# A nanobody against a Bacillaceae DUF1801 domain-containing protein

Target sequence: MRLEAESPEEYVDKLPADWRRDQLLAVREKLLAHKAVKEEMEHGMLMYRIGMTRLFHVSVQKAYVSVYAGCIAKVDPEKKLLQDFSVGKSCIRIGRSIQLDETGLPQFIAAAVAKARRGEDVGC

Starting nanobody (VHH): QVQLQESGGGLVQAGGSLRLSCVASGRTSGEYVDVWFRQAPGKERKFVAAILDGIISYAESVKGRFTISRDNAKNTVHLQMNSLKPEDTAVYYCHSLDIDESRYYWGKGTQVTVSS

Here is the predicted structure of the unmutated complex.
């Protein structure tokens, strides 16, 4: 769901108050736990970067929360950290019932941040 | 070259405890995600627990019963398994992801068998 919002706070405020908002906020918390990460709006989504390197885009969809993570294989080559998710080349789909702390997603995020802090490109 | 060796598996009665260890050798300076997976007969390998620095995750099926920890001085990752159930019967694999090189390593596995 792409929303007209000029700030991350406005985007979150405009979200429907359902499980997708809750999951988006949970992902946001994991991302913002890293002090080097900056949050902005880009292309109607929440965007997360370190310096000039874009790492993630996050948005609510009809059936899931989307996390666009660049080239996932550069961080998790066998997608073993992301085993519990529906995963494409660059998109992680977060469903209703998943608890993020019960998966490898926190470690995937931290690994991506670590690569970006060292100046490594995680995009395709 | 990184090599991983698991130990501590065995046969135990339901309700018992085991402590698995995974010793890593050949690590370079850098950051690693250390993970335990398990594979029951005829099933796929399933995520059990992961640790990167202070960031720890546990699969729902083991949360509250298993504890992952890391001893950096000994390059060893532990999995303390309490309140074991027959459903925990599996080969347990140590897995390490080298963040810098985007390379992964697997141990050969250690068998855990929980009898009722």
């Amino acid at each position: 769901m792409r929303l007209e919002a000029e700030s991350p706070e406005e985007y979150v405020d405009k979200l429907p108050a359902d499980w997708r908002r809750d999951q988006l906020l949970a992902v946001r918390e994991k991302l913002l736990a890293h002090k080097a990460v900056k949050e902005e709006m880009e292309h109607g989504m929440l965007m997360y970067r370190i310096g000039m390197t874009r790492l993630f885009h996050v948005s609510v969809q009809k059936a899931y929360v989307s996390v666009y993570a660049g080239c996932i294989a550069k961080v998790d080559p066998e997608k073993k950290l992301l085993q519990d998710f529906s995963v494409g080349k660059s998109c992680i789909r977060i469903g209703r019932s998943i608890q993020l702390d019960e998966t490898g997603l926190p470690q995937f995020i931290a690994a991506a941040v670590a690569k970006a802090r060292r100046g490594e490109d995680v995009g395709c | 070259q990184v090599q991983l060796q698991e130990s501590g598996g065995g046969l135990v009665q339901a309700g018992g405890s085991l402590r698995l260890s995974c010793v890593a050798s050949g690590r370079t300076s850098g950051e690693y995600v250390d993970v335990w997976f398990r594979q029951a007969p005829g099933k796929e390998r399933k995520f059990v627990a992961a640790i990167l620095d202070g960031i720890i995750s546990y699969a729902e099926s083991v949360k509250g019963r298993f504890t992952i920890s890391r001893d950096n001085a000994k390059n060893t990752v532990h999995l303390q398994m309490n309140s074991l159930k027959p459903e925990d019967t599996a080969v347990y694999y140590c897995h390490s992801l080298d963040i810098d090189e985007s390379r992964y390593y697997w141990g050969k596995g250690t068998q855990v068998t929980v009898s009722s």

The site included the target's helical residues Lys74, Gln107, Ala110, Ala111, Lys115 and Arg118, and loop stretches around Pro77, Leu81 and Glu102. The nanobody met it with all three CDRs and part of its framework. Numbering is sequential along each chain and follows no antibody scheme. All structures and effects on binding were computed, not measured.

## CDR3 and CDR1

Round 1 changed the nanobody's Val35 to Phe and Ser102 to Ile, and the pair scored far below the start. Val35 had only grazed the target's Leu81, while Ser102 had hydrogen-bonded to the target's Lys115 and the backbone of Lys74. The variant had no reliable pose, and neither mutation could be singled out.

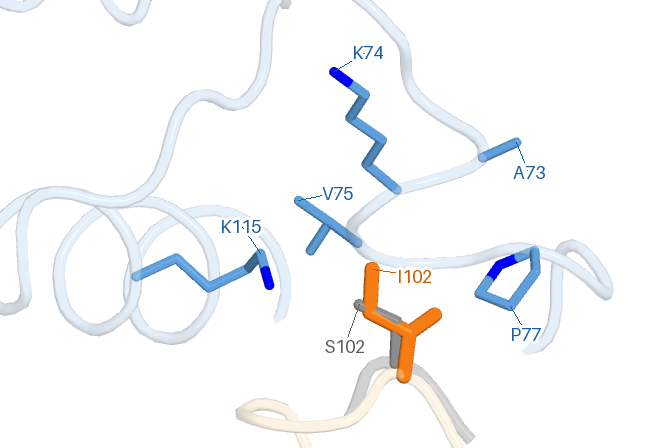
Ser102 to Ile near target Lys74, Pro77 and Lys115, with the old side chain gray, the new one orange and target residues blue. Only one of the repeated predictions is pictured each time, with dashes for its possible hydrogen bonds; a bond that most other predictions lack is treated as absent in the text.

In round 2, Ser102 to Val alone gave a large predicted loss. No convincing complex was modelled. Valine has no hydroxyl, which suggests that serine's hydrogen bonding mattered here.

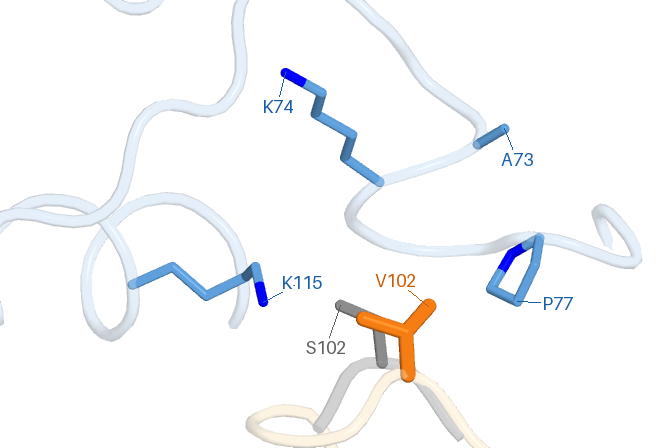
Ser102 to Val beside target Ala73, Lys74, Pro77 and Lys115.

Asp100 to Gly, in round 3, was expected to reduce affinity. The aspartate had formed a salt bridge with the target's Arg118, despite lying near the like-charged Glu120. Glycine hardly reached either. The bridge was probably worth more than the repulsion cost, and a new backbone hydrogen bond from the nanobody's Tyr58 to the target's Asp101 did not compensate.

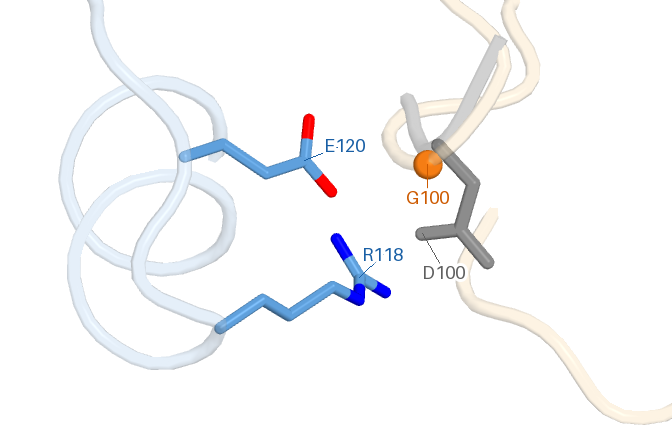
Asp100 to Gly with target Arg118 and Glu120.

Round 4 changed Val33 to Leu in CDR1 and ranked far lower. Valine had rested against the target's Gln107, and the leucine variant could not be placed with confidence. A longer side chain may fit less comfortably there.

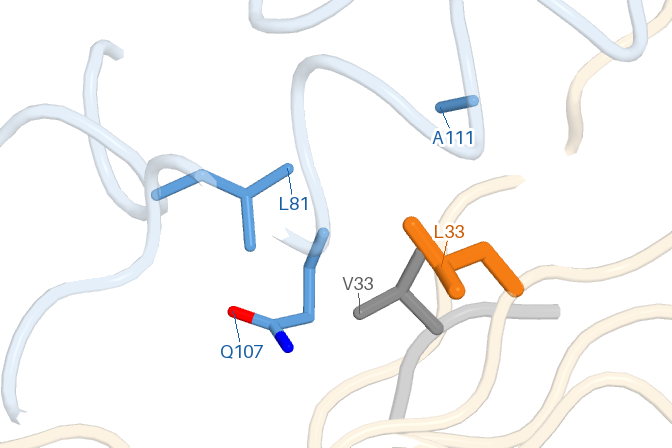
Val33 to Leu among target Leu81, Gln107 and Ala111.

Round 5, Ile99 to Val in CDR3, was predicted to boost binding greatly and became the working design. Isoleucine had lain against the target's Ala111 and Lys115. Valine kept the Ala111 contact and the backbone hydrogen bond to Lys115, but no longer packed against that lysine. These contacts do not explain the gain, although one fewer carbon may have let the loop settle more easily against the helix.

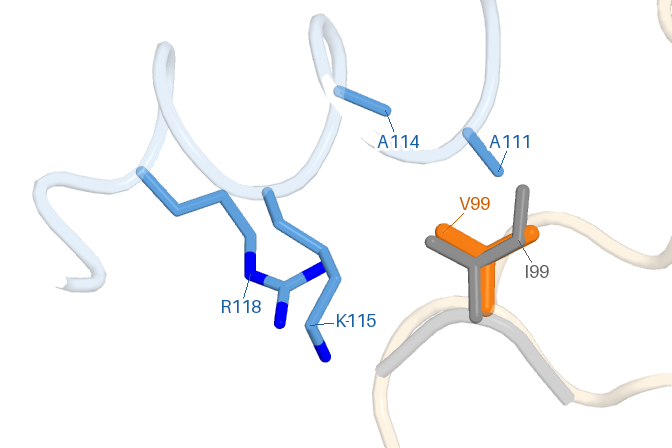
Ile99 to Val facing target Ala111, Ala114, Lys115 and Arg118.

## Around the target's Gln107, Leu81 and Pro77

Round 6 changed Ala50 to Gln in CDR2 and scored far below the working design. Alanine's methyl group had sat against the target's Gln107. The variant lacked a dependable pose, plausibly because a long polar side chain had no room there.

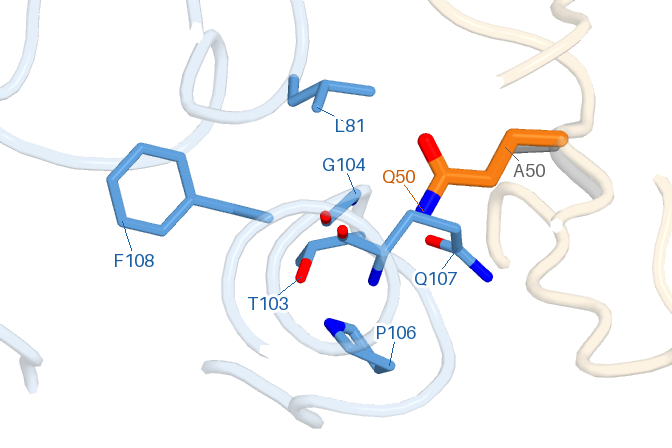
Ala50 to Gln, overlaid on the earlier design's pose, near target Leu81, Thr103, Gly104 and Gln107.

With Leu97 to Val in CDR3, round 7 brought a large predicted loss. Leucine had only brushed the target's Val75, Asp76, Pro77 and Leu81, yet shortening it left the binding mode uncertain. Such light contacts do not account for the result, so the leucine may have supported the shape of CDR3.

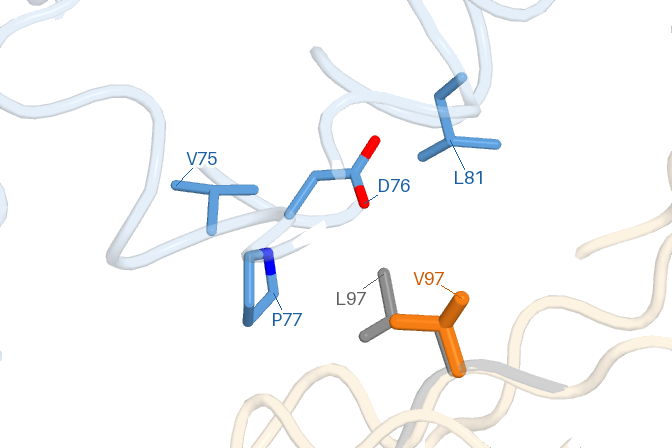
Leu97 to Val, overlaid on the earlier design's pose, with target Val75, Asp76, Pro77 and Leu81.

Tyr104 to Lys, the CDR3 mutation of round 8, was predicted to diminish binding sharply. The tyrosine had lain across the target's Pro77 and Glu78. Lysine might in principle have paired with the glutamate, but no credible pose emerged. A flexible, charged side chain was probably a poor cover for the proline.

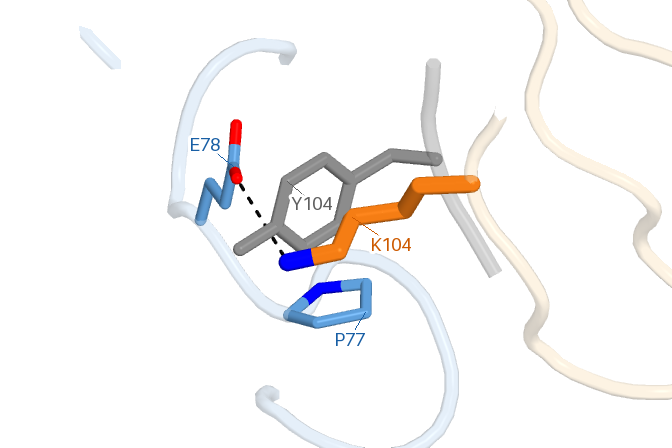
Tyr104 to Lys next to target Pro77 and Glu78.

In round 9, Val33 to Thr ranked far lower. In the working design, valine touched the target's Leu81 as well as Gln107. Threonine has nearly the same shape but trades a methyl for a hydroxyl, and its pose was unresolved. The position appeared to need nonpolar character as well as a suitable size.

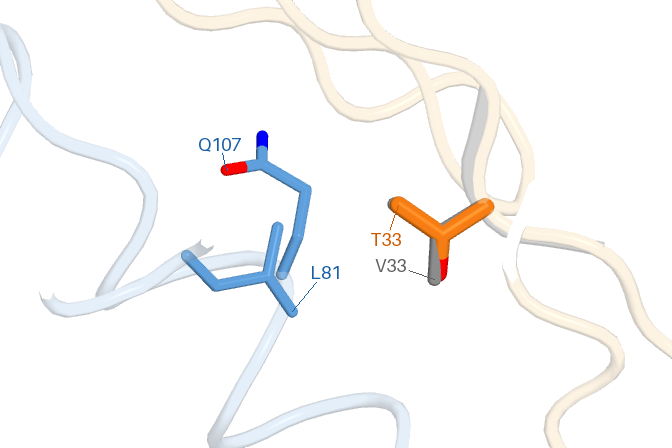
Val33 to Thr, overlaid on the earlier design's pose, beside target Leu81 and Gln107.

## CDR2 along the target's acidic loop and adjoining helix

Round 10 changed Tyr58 to Glu, which was expected to reduce affinity. Tyrosine had made only glancing contact with the target's Asp101 and Glu102. Glutamate gained a backbone-to-backbone hydrogen bond with Asp101, but such a bond needs no particular side chain. Adding negative charge beside two acidic residues, or losing the ring, may have outweighed it.

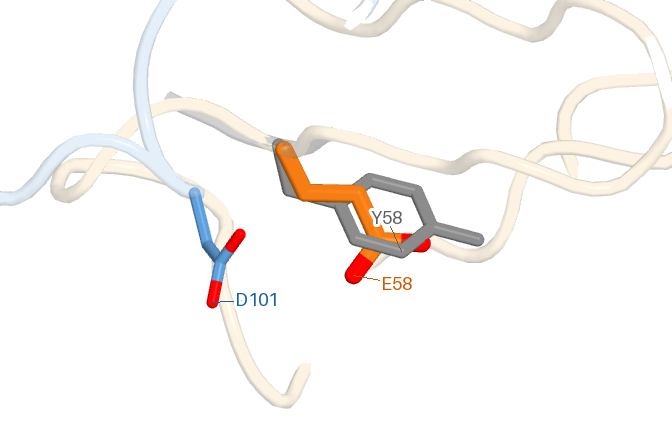
Tyr58 to Glu with target Asp101.

Leu52 to Phe, in round 11, scored above the working design and replaced it. Leucine had contacted the target's Gln107, Ala110 and Ala111, and phenylalanine kept these while extending to Ala114. Alanines leave a fairly flat, nonpolar helix face, which a broad ring probably covered better.

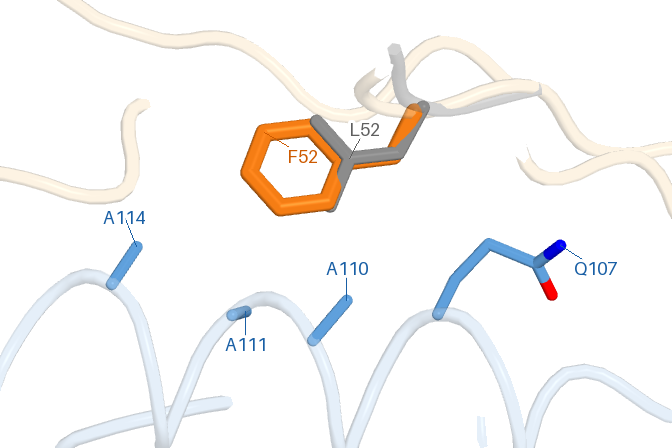
Leu52 to Phe against target Gln107, Ala110, Ala111 and Ala114.

Round 12 combined Val33 to Leu with Tyr58 to Arg and gave a predicted loss. This time leucine was modelled at the interface, touching the target's Leu81 and Gln107 as valine had, so it was not simply too large to fit. Arginine made the backbone hydrogen bond to the target's Asp101 but no salt bridge, and the nanobody's Tyr104 regained a hydrogen bond to the target's Glu78. The contacts did not explain the decline, though it agreed with leucine's showing in round 4.

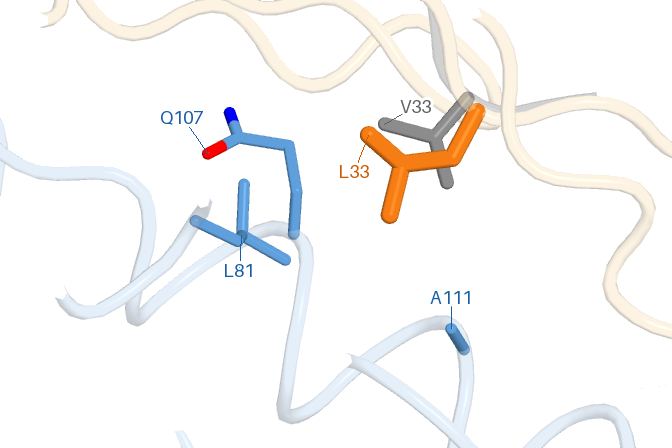
Val33 to Leu with target Leu81, Gln107 and Ala111.

Ser57 to Tyr and Tyr58 to Lys came together in round 13 and ranked far lower. Ser57 had hydrogen-bonded to the target's Gln107 and to the backbone of Asp101 and Thr103, whereas Tyr58 had been peripheral. The variant could not be positioned reliably. A bulky ring would struggle to reproduce serine's short-range bonds, but the two mutations were not tested apart.

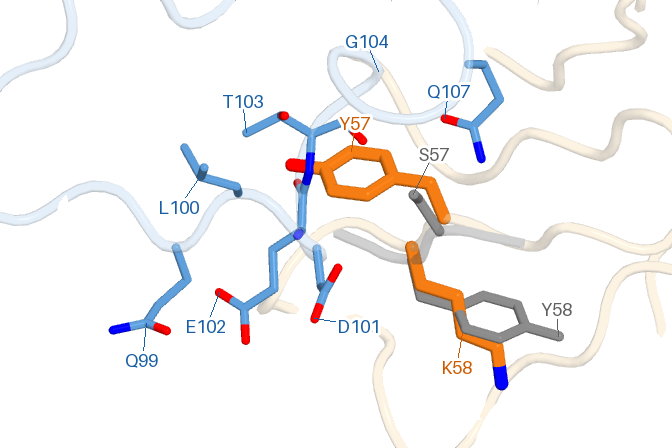
Ser57 to Tyr and Tyr58 to Lys, overlaid on the earlier design's pose, near target Asp101, Glu102, Thr103 and Gln107.

Round 14 paired Phe52 to Pro with Tyr58 to Thr and was predicted to diminish binding greatly. No trustworthy pose remained. Proline removed the ring that had covered the target's alanines and may also have distorted CDR2, although the change at position 58 could have contributed.

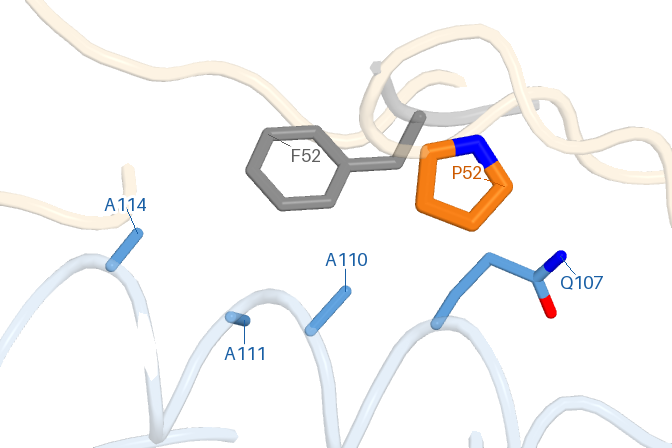
Phe52 to Pro, overlaid on the earlier design's pose, with target Gln107, Ala110, Ala111 and Ala114.

## CDR3 near the target's Lys74, and the edge of CDR2

Round 15 changed Ser102 to Thr and Tyr104 to Val, a combination that was expected to enhance affinity and became the working design. Threonine kept the hydrogen bond to the target's Lys115, lost the one to the Lys74 backbone, and nestled against Lys74, Pro77 and Lys115. Unlike the valine and isoleucine tried there, it offered a hydroxyl along with extra nonpolar surface. Val104 still covered the target's Pro77 and Glu78, so an aromatic ring was apparently dispensable.

Elsewhere, the nanobody's Leu97 settled against the target's Asp76, its Tyr58 formed the backbone bond to Asp101, and its Asp100 was no longer close to Glu120. The gain could not be assigned to either mutation alone.

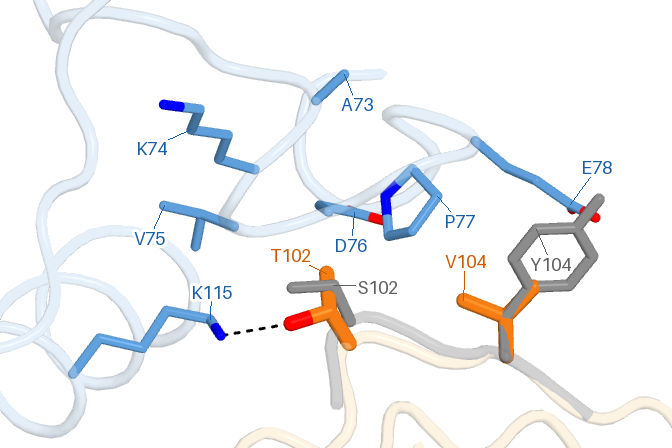
Ser102 to Thr and Tyr104 to Val with target Lys74, Asp76, Pro77, Glu78 and Lys115.

In round 16, Ala59 to Lys ranked about level with the working design and was not kept. Alanine had scarcely met the target's Glu102, and lysine formed a salt bridge with Asp84. However, the nanobody's Glu31 lost its bridge to the target's Arg118, and its Lys63 stopped packing against Glu102. These changes may have cancelled out.

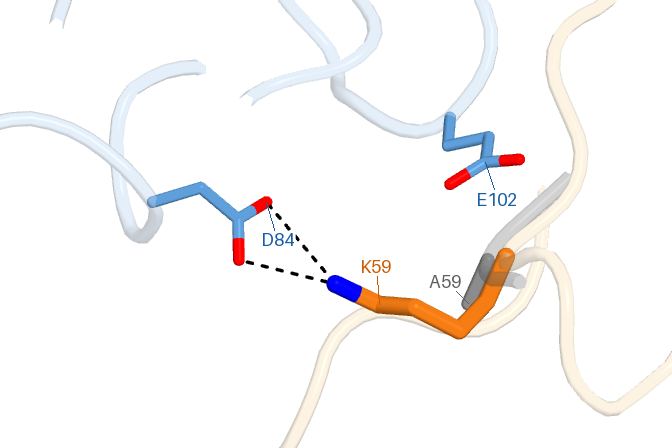
Ala59 to Lys near target Asp84 and Glu102.

## The whole interface

The best design was that of round 15, carrying Leu52 to Phe, Ile99 to Val, Ser102 to Thr and Tyr104 to Val. It ranked far higher than the start, with a confidently predicted interface. In this model, Phe52 no longer reached the target's Ala114, and Val99 did pack against Lys115.

Final nanobody: QVQLQESGGGLVQAGGSLRLSCVASGRTSGEYVDVWFRQAPGKERKFVAAIFDGIISYAESVKGRFTISRDNAKNTVHLQMNSLKPEDTAVYYCHSLDVDETRVYWGKGTQVTVSS

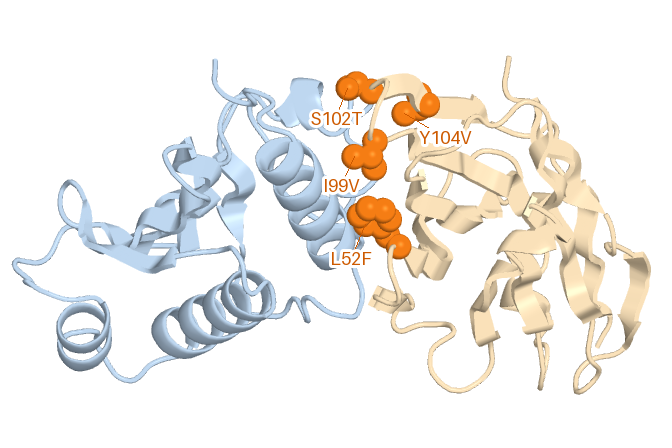
The final complex, with the target pale blue, the nanobody pale orange and side chains that differ from the start as orange spheres.

Against the target's helix from Gln107 to Lys115, the predictions favored closely fitted nonpolar side chains: valine at nanobody positions 33 and 99, alanine at 50 and phenylalanine at 52. Near the target's Lys74 and Pro77, they favored leucine at 97 and a small hydroxyl-bearing residue at 102, with Thr102 and Val104 scoring best as a pair.

The preferred design also kept Asp100 and Glu31 opposite the target's Arg118, Ser57 bonded to the loop before Gln107, and tyrosine at 58. Framework residues Phe37, Arg45, Phe47, Lys63 and Trp106 contacted the target's loops but were never varied.

The predictions argued against longer or polar replacements at 33 and 50, shortening Leu97, removing the acid at 100 or the hydroxyl at 102, glutamate at 58 and lysine at 104. An added hydrogen bond or salt bridge was not in itself enough for a predicted gain.